Q: The target is an RloB domain-containing protein from Gallaecimonas xiamenensis: MAFQRRKRFIKETLLLVGEGFSEKAFLSLLKTYFSNGNYKISVVTAKGKGPSNVIDHAISTKRHNGHNYCLALLDTDLPWPKSKVQNAEKEGVTLVPSTPCLEGLILKIMNRRVPTTNNECKDVVHPLLKGAPCDRESYERLLSKEIIEDRMIDIPELKSIVDKIRG

The starting minibinder is: SPDVREAEEAAREVARLYEEDKEDDSMRVLKEGAKKFRDSLEAVRKMKELLKKYGMPEDFIDEMDYEIRKIKKRQQ

Folding the sequences together gives this model.
């Protein structure tokens, strides 16, 4: 019987970027549910507000750390500057929308009406969390893995994140 | 009042840490401040006001709003 030396494979890395801590918490929950070990997955927040800053931060962090793949979750309540979208595409950063914001995507997952403003979405979702909006556990109590698996069939932006995490 | 002054100091510390890219520390100080002032609506509202003024992420505002809701619920 011949022993082969254990080979060390450099595991590919995936960077997930949220605008703030609520998005980080949500992305961290998805990582917990759907990571299968194909990637080393990092979840970070962007510095600054708005789509330009999130995109710039995602590109800069991907480049600086040498990540193989990067996905940024972006609110759609403000327009995404065309030049920034083009730069993200050039640099291999996938942009995923949440409409109008994270809480809108959560309502969509819950199969509820999605108000048009960020504040309206937050007013509906935050009382349902039964916890702080920056805590991953708040989202875990609200959104089971099974609910997300069912709803992603009908929610392309959610499916995009989950498929990326799975590898 | 002493609570309001301490809330002002906490808000400045959160902003300083955030601008220094110490994200986990900034959130920790925010949560500690909110907990310290959990019975003072005035202090929590002042902290929220300053965080908005400093241009901090909406998530910090959402966290303070959560604390305000807890205070109001307890006072019913």
């Amino acid at each position: 019987m011949a022993f082969q030396r254990r080979k060390r494979f450099i595991k590919e890395t995936l960077l997930l970027v949220g605008e703030g801590f609520s998005e980080k918490a949500f992305l961290s929950l998805l990582k917990t549910y759907f990571s299968n070990g194909n990637y080393k997955i990092s979840v970070v927040t962007a510095k600054g507000k708005g789509p330009s800053n999130v995109i710039d931060h995602a590109i800069s962090t991907k480049r600086h750390n040498g990540h193989n793949y990067c996905l940024a979750l972006l609110d759609t309540d403000l327009p995404w500057p065309k030049s920034k979208v083009q730069n993200a595409e050039k640099e291999g950063v996938t942009l995923v929308p949440s409409t109008p914001c994270l809480e809108g995507l959560i309502l969509k997952i819950m199969n509820r009406r999605v108000p048009t403003t960020n504040n309206e979405c937050k007013d509906v979702v935050h009382p349902l969390l039964k916890g702080a909006p920056c805590d991953r556990e708040s989202y875990e109590r609200l959104l089971s893995k099974e609910i997300i698996e069912d709803r992603m069939i009908d929610i392309p932006e959610l499916k995009s994140i989950v498929d990326k995490i799975r590898g | 009042s002493p609570d309001v002054r301490e809330a002002e100091e906490a808000a400045r510390e959160v902003a300083r840490l955030y601008e220094e890219d110490k994200e986990d520390d900034s959130m920790r100080v925010l949560k500690e401040g909110a907990k310290k002032f959990r019975d003072s609506l005035e202090a929590v509202r002042k902290m929220k006001e300053l965080l908005k003024k400093y241009g901090m992420p909406e998530d910090f505002i959402d966290e303070m709003d959560y604390e305000i809701r807890k205070i109001k619920k307890r006072q019913q």

A: All structures and outcomes here are computed predictions, and none has been tested by experiment.

Q: In the first trial, would changing the binder's lysine 31 to threonine, aspartate 59 to glutamate and arginine 69 to tyrosine leave predicted binding unaffected?

A: Yes, predicted binding is essentially unaffected. The starting design has no reliable placement on the target. In this variant, Glu59 on helix 4 forms a salt bridge with target Lys31 and a hydrogen bond to the target's Val43 backbone, while binder Thr31 and Tyr69 make no lasting contact. The starting design remains the baseline.

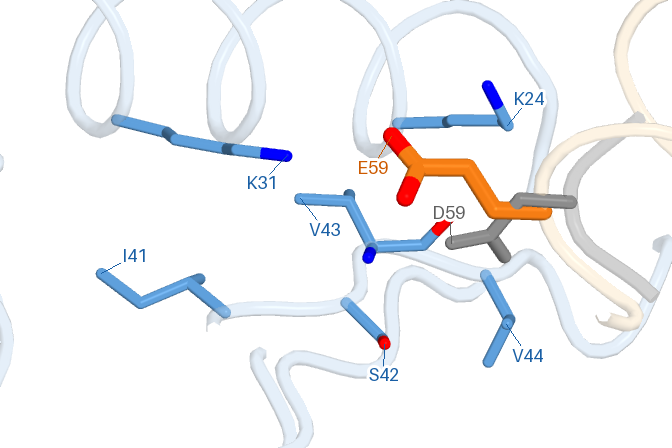
Aspartate 59 to glutamate near target Lys31 and Val43, with the old binder overlaid on the new pose, the old side chain gray, the new one orange and target residues blue. These views use one predicted model apiece and draw its polar contacts as dashes; the text follows the consensus of the predictions, so the two can differ.

Q: Could aspartate 21 to tyrosine, methionine 27 to phenylalanine and methionine 56 to tyrosine weaken the interaction?

A: Yes, they are predicted to weaken it. Aromatic rings enter two loops and helix 2, but neither design docks convincingly, so no contact explains the decline.

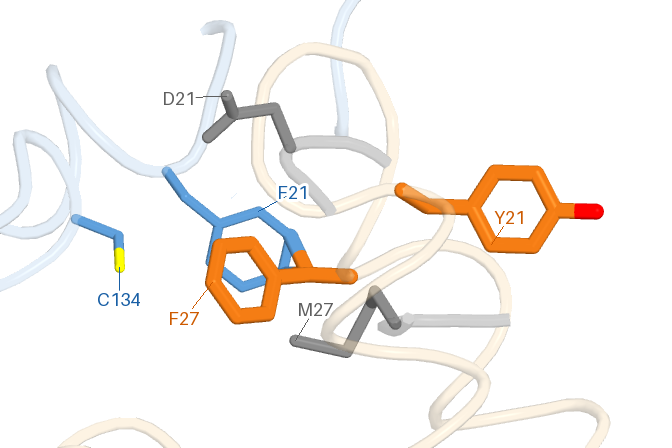
Methionine 27 to phenylalanine and aspartate 21 to tyrosine, with target Phe21 and Cys134 and the old binder overlaid on the new pose.

Q: Do tyrosine 18 to glutamate, glutamate 23 to valine and tyrosine 66 to leucine improve predicted binding, or are they a liability?

A: They are a predicted liability. Helices 1 and 4 each lose an aromatic ring and helix 2 loses a charge, but with placement still uncertain, the cause is unclear.

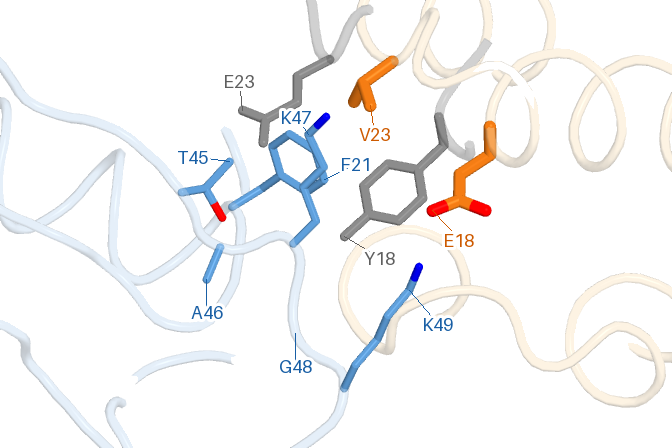
Glutamate 23 to valine and tyrosine 18 to glutamate, with target Phe21 and Thr45 through Lys49.

Q: Would glutamate 63 to valine be expected to raise or lower binding?

A: It is expected to raise it by a lot. The binder now settles into a defined position, with Val63 on helix 4 against Pro133 and Cys134 in a target loop. That nonpolar patch probably suits valine better than a carboxylate, which is costly to bury. This variant becomes the baseline.

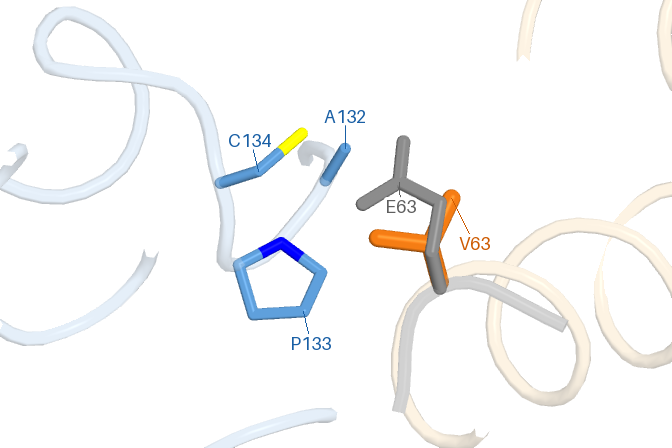
Glutamate 63 to valine, with target Ala132, Pro133 and Cys134.

Q: Should valine 63 to alanine be considered a downgrade?

A: Yes, a large predicted downgrade. Alanine only grazes target Pro133 and Cys134, and binder Lys31 and Asp62 lose their packing against target Cys134 and Lys122, respectively. Being uncharged is apparently not enough here, and the side chain also needs the bulk to reach the loop.

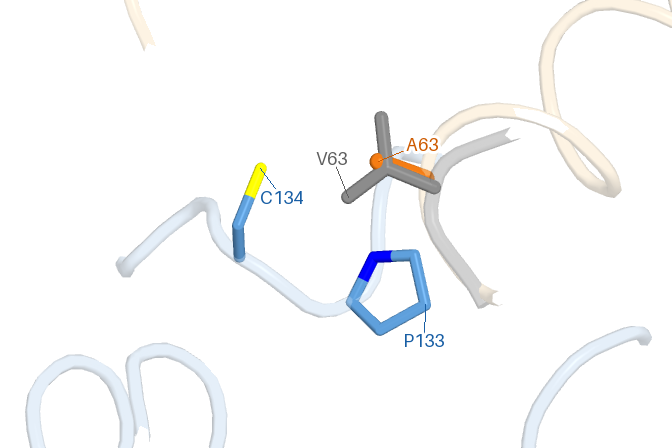
Valine 63 to alanine, with target Pro133 and Cys134.

Q: Is it true that lysine 31 to arginine, glutamate 58 to glutamine and aspartate 62 to glycine would leave modelled binding unaffected?

A: No, predicted binding drops sharply. On helix 2, Arg31 keeps lysine's packing on target Cys134 and its salt bridge to target Asp135. On helix 4, however, both salt bridges to target Lys122 disappear, and glycine gives up most of the contact with target His126. Those losses are plausible causes, as is glycine's tendency to loosen helices.

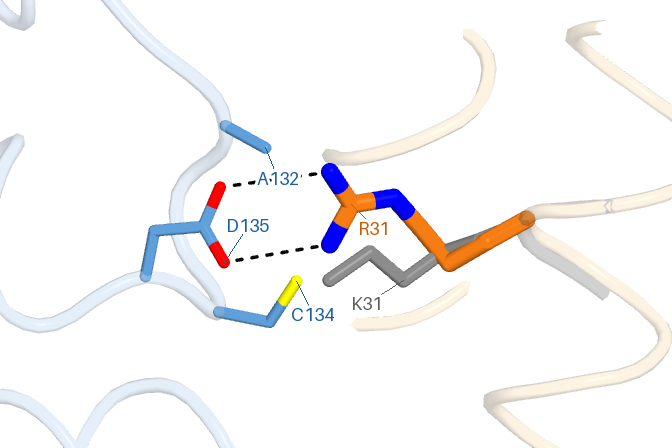
Lysine 31 to arginine, with target Ala132, Cys134 and Asp135.

Q: Could glutamate 23 to aspartate, glutamate 58 to lysine and valine 63 to alanine weaken the interaction?

A: Yes, they are predicted to weaken it greatly, and the binder no longer docks reliably. Alanine 63 is already costly alone. Lysine 58 may add repulsion where glutamate pairs with target Lys122, and aspartate shortens a side chain that rests on target Phe21.

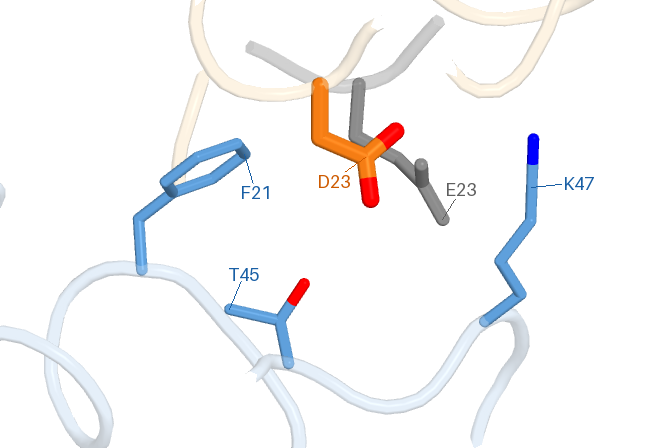
Glutamate 23 to aspartate, with target Phe21, Thr45 and Lys47.

Q: Are glutamate 9 to arginine, glutamate 19 to lysine and methionine 56 to leucine a help or a liability?

A: Neither, they are predicted to be neutral. These positions, two on helix 1 and one in a loop, make no persistent target contact before or after, which may be why even charge reversals are tolerated. The baseline stays.

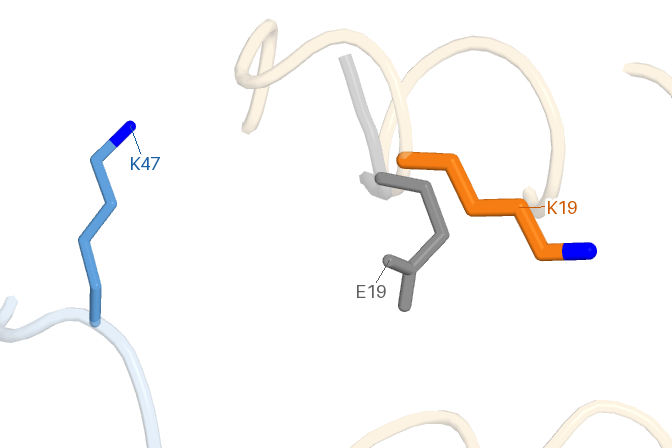
Glutamate 19 to lysine, with target Lys47.

Q: Would lysine 31 to histidine, aspartate 59 to valine and valine 63 to arginine be expected to raise or lower binding?

A: They are expected to lower it by a wide margin, with no dependable placement left. Histidine is a poor substitute in the salt bridge to target Asp135. Valine's side chain cannot replace Asp59's hydrogen bond to the target's Phe21 backbone, and arginine brings a long, charged group to the nonpolar patch. Any of these could contribute.

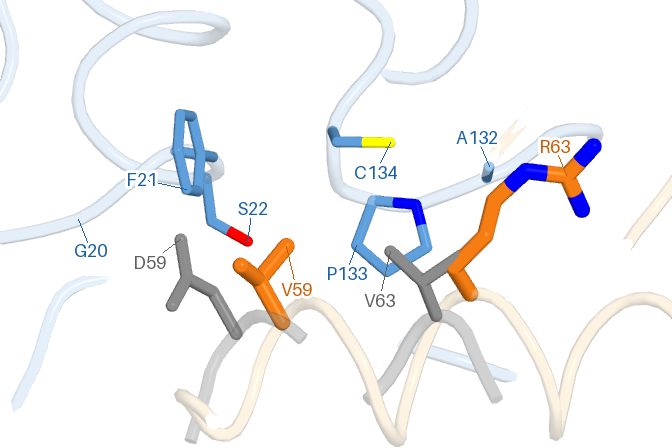
Aspartate 59 to valine and valine 63 to arginine, with target Gly20 through Ser22 and Ala132 through Cys134.

Q: Is glutamate 23 to alanine a downgrade from the baseline?

A: No, it is predicted to be a lateral move. Alanine on helix 2 still touches target Phe21 and adds contact with target Lys47, so the carboxylate seems dispensable. Other contacts shift, including binder Val63 leaving target Pro133, with no net effect. The baseline is unchanged.

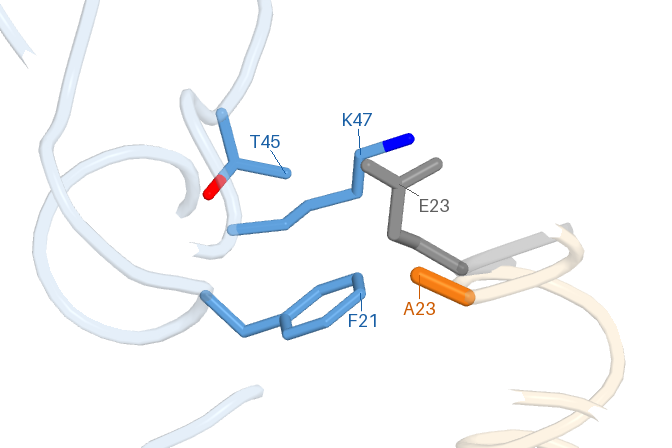
Glutamate 23 to alanine, with target Phe21, Thr45 and Lys47.

Q: Would glutamate 23 to leucine, lysine 31 to proline and aspartate 59 to valine leave computed binding unaffected?

A: No, predicted binding falls steeply. The binder adopts another pose, with Leu23 against target Thr76, Pro79 and Trp80, and Val59 against target Pro97. The links to target Asp135 and Phe21 are gone, and proline may also distort helix 2. The new nonpolar contacts apparently do not compensate.

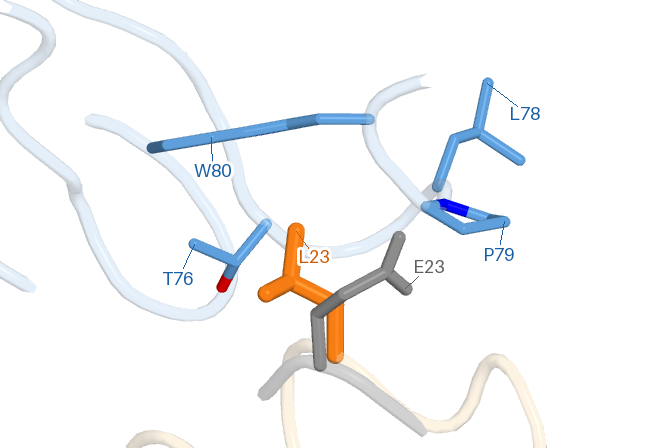
Glutamate 23 to leucine, with target Thr76, Pro79 and Trp80 and the old binder overlaid on the new pose.

Q: Could aspartate 24 to glycine, aspartate 59 to glutamate and arginine 69 to phenylalanine weaken the interaction?

A: Yes, they are expected to weaken it severely, leaving the pose uncertain. Glycine removes helix 2's salt bridge to target Lys24. Glutamate keeps Asp59's charge but may be too long for its place beside target Gly20 and Phe21. Binder Arg69 only brushes target His126 and Pro127, so it has little contact to lose.

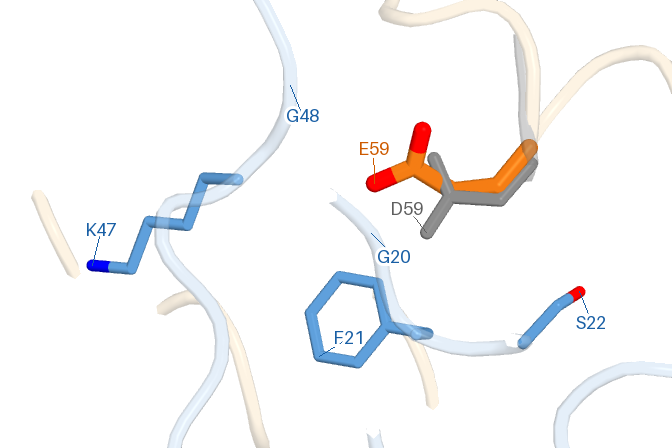
Aspartate 59 to glutamate, with target Gly20, Phe21, Ser22 and Lys47.

Q: Do aspartate 24 to tryptophan, aspartate 62 to methionine and tyrosine 66 to tryptophan improve modelled binding, or are they a liability?

A: They are a major predicted liability, and docking becomes unreliable. The acids that pair with target Lys24 and Lys122 are both removed. Tryptophan may also crowd the target's Gly131, Ala132 and Pro133, where binder Tyr66 lies. Their separate effects are unknown.

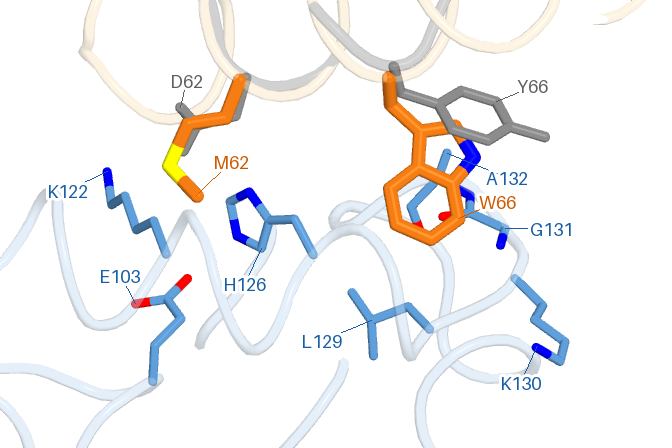
Aspartate 62 to methionine and tyrosine 66 to tryptophan, overlaid on the baseline pose, with target Lys122, His126, Gly131 and Ala132.

Q: Would alanine 34 to asparagine be expected to raise or lower binding?

A: Neither, it is predicted to leave binding unchanged. This helix 2 position has no stable target contact with either side chain. Binder Lys31 loses its packing on target Cys134 at no evident cost, and the baseline stays.

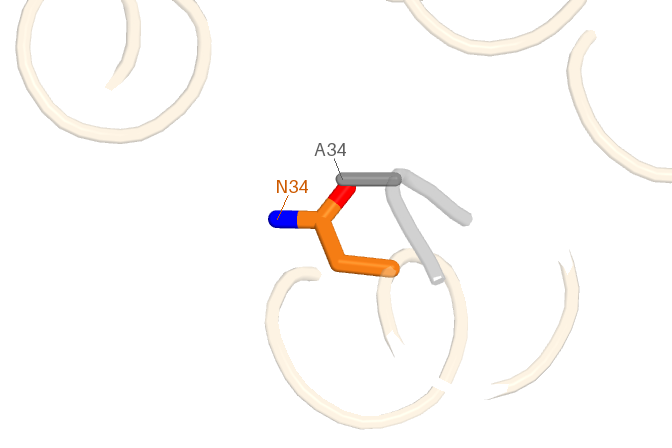
Alanine 34 to asparagine, with no target residue near enough to draw.

Q: Should glutamate 19 to aspartate, glutamate 23 to aspartate and glutamate 58 to glutamine be considered a downgrade?

A: Yes, a predicted downgrade. Binder Asp19 just reaches target Lys47, and Asp23 only skims target Phe21. Gln58 cannot form glutamate's salt bridge to target Lys122, and binder Asp62 stops packing on that lysine. A looser hold on Lys122 is a plausible cause, though no mutation is isolated.

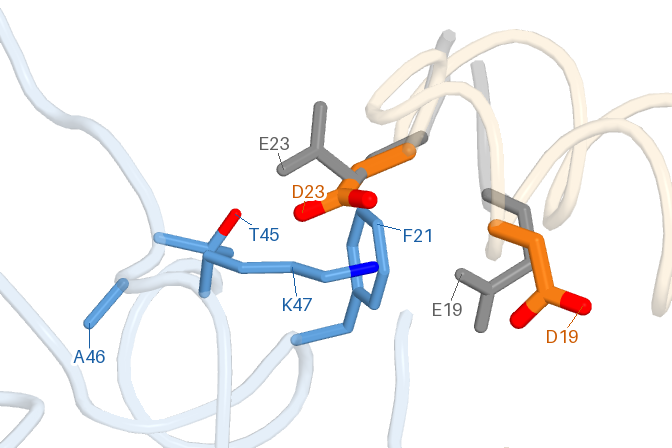
Glutamate 23 to aspartate and glutamate 19 to aspartate, with target Phe21, Thr45 and Lys47.

Q: Is it true that aspartate 62 to tyrosine would leave computed binding unaffected?

A: No, predicted binding drops. The ring lies against target Lys122, His126 and Pro133, and removes a like-charge pairing with target Glu103. However, Asp62's salt bridge to Lys122 is lost, as is the one from binder Glu58. Charge pairing seems worth more here than added packing.

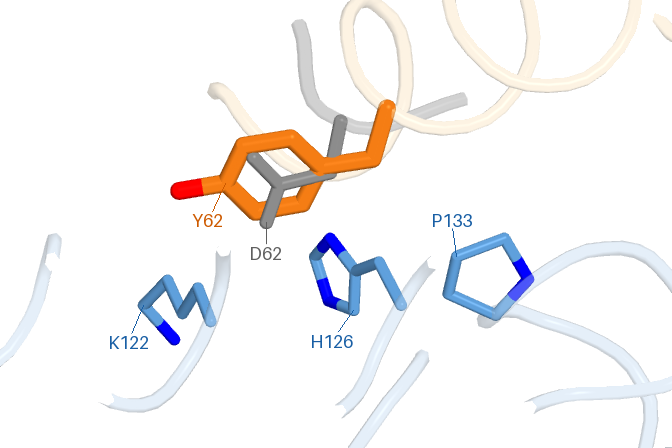
Aspartate 62 to tyrosine, with target Lys122, His126 and Pro133.

Q: Could arginine 5 to proline, glutamate 23 to alanine and lysine 31 to arginine weaken the interaction?

A: Unlikely, they are predicted to strengthen it. Position 5, on helix 1, makes no lasting target contact before or after. Binder Ala23 still rests on target Phe21, and Arg31 keeps lysine's contacts with target Cys134 and Asp135. These contacts do not explain the gain, and alanine 23 alone is neutral, so the credit stays with the combination. It becomes the baseline.

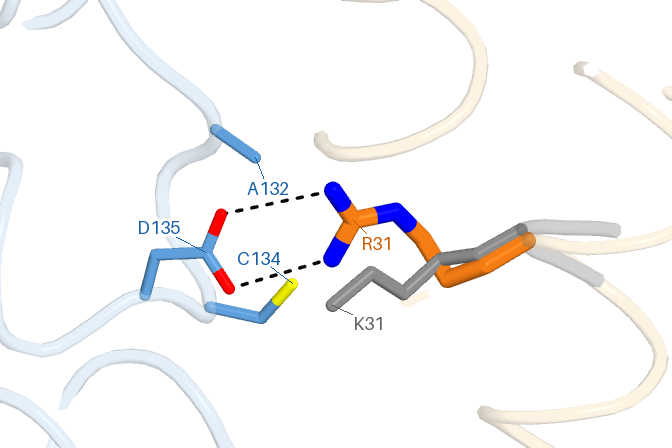
Lysine 31 to arginine, with target Ala132, Cys134 and Asp135.

Q: Which design is best overall?

A: That one, carrying arginine 5 to proline, glutamate 23 to alanine, lysine 31 to arginine and glutamate 63 to valine. It is predicted to bind far better than the start, with a confidently modelled interface.

Its sequence is: SPDVPEAEEAAREVARLYEEDKADDSMRVLREGAKKFRDSLEAVRKMKELLKKYGMPEDFIDVMDYEIRKIKKRQQ

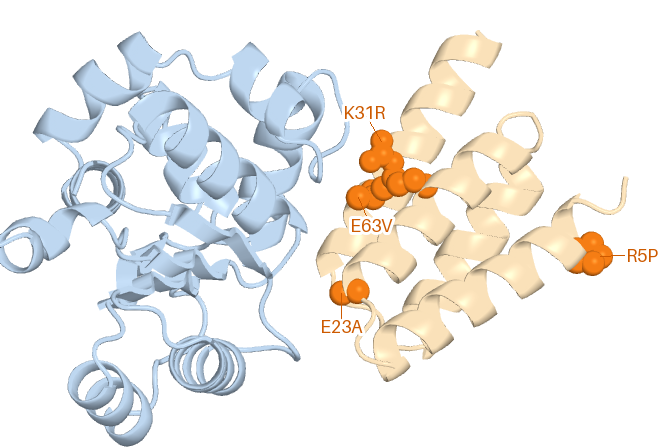
The final complex, with the target pale blue, the binder pale orange and side chains that differ from the start as orange spheres.

Q: What does this target want from a binder?

A: The predictions favor a nonpolar center bordered by complementary charges, presented mainly by helices 2 and 4. The clearest preference is at binder position 63, where valine covers target Pro133 and Cys134, while glutamate appears too polar and alanine too small. Binder Tyr66 extends that packing along the loop, and binder Ala23, Met27 and Phe60 gather around target Phe21.

Around this center, the predictions favor acids at binder positions 58 and 62 for target Lys122, and at 24 for target Lys24. They also favor arginine or lysine at 31 for target Asp135, and aspartate at 59 for the target's Phe21 backbone. In the final model, binder Asp21 pairs with target Lys47, and the binder's Gly55 backbone hydrogen-bonds to target Lys49. Of these polar positions, only 62 is tested alone, so the others are less certain.

The predictions argue against shrinking or charging position 63, trading salt bridges for hydrophobic bulk, and putting glycine or proline into the contacting helices. Binder positions 9, 19, 34 and 56, which make little or no contact, appear to leave more freedom.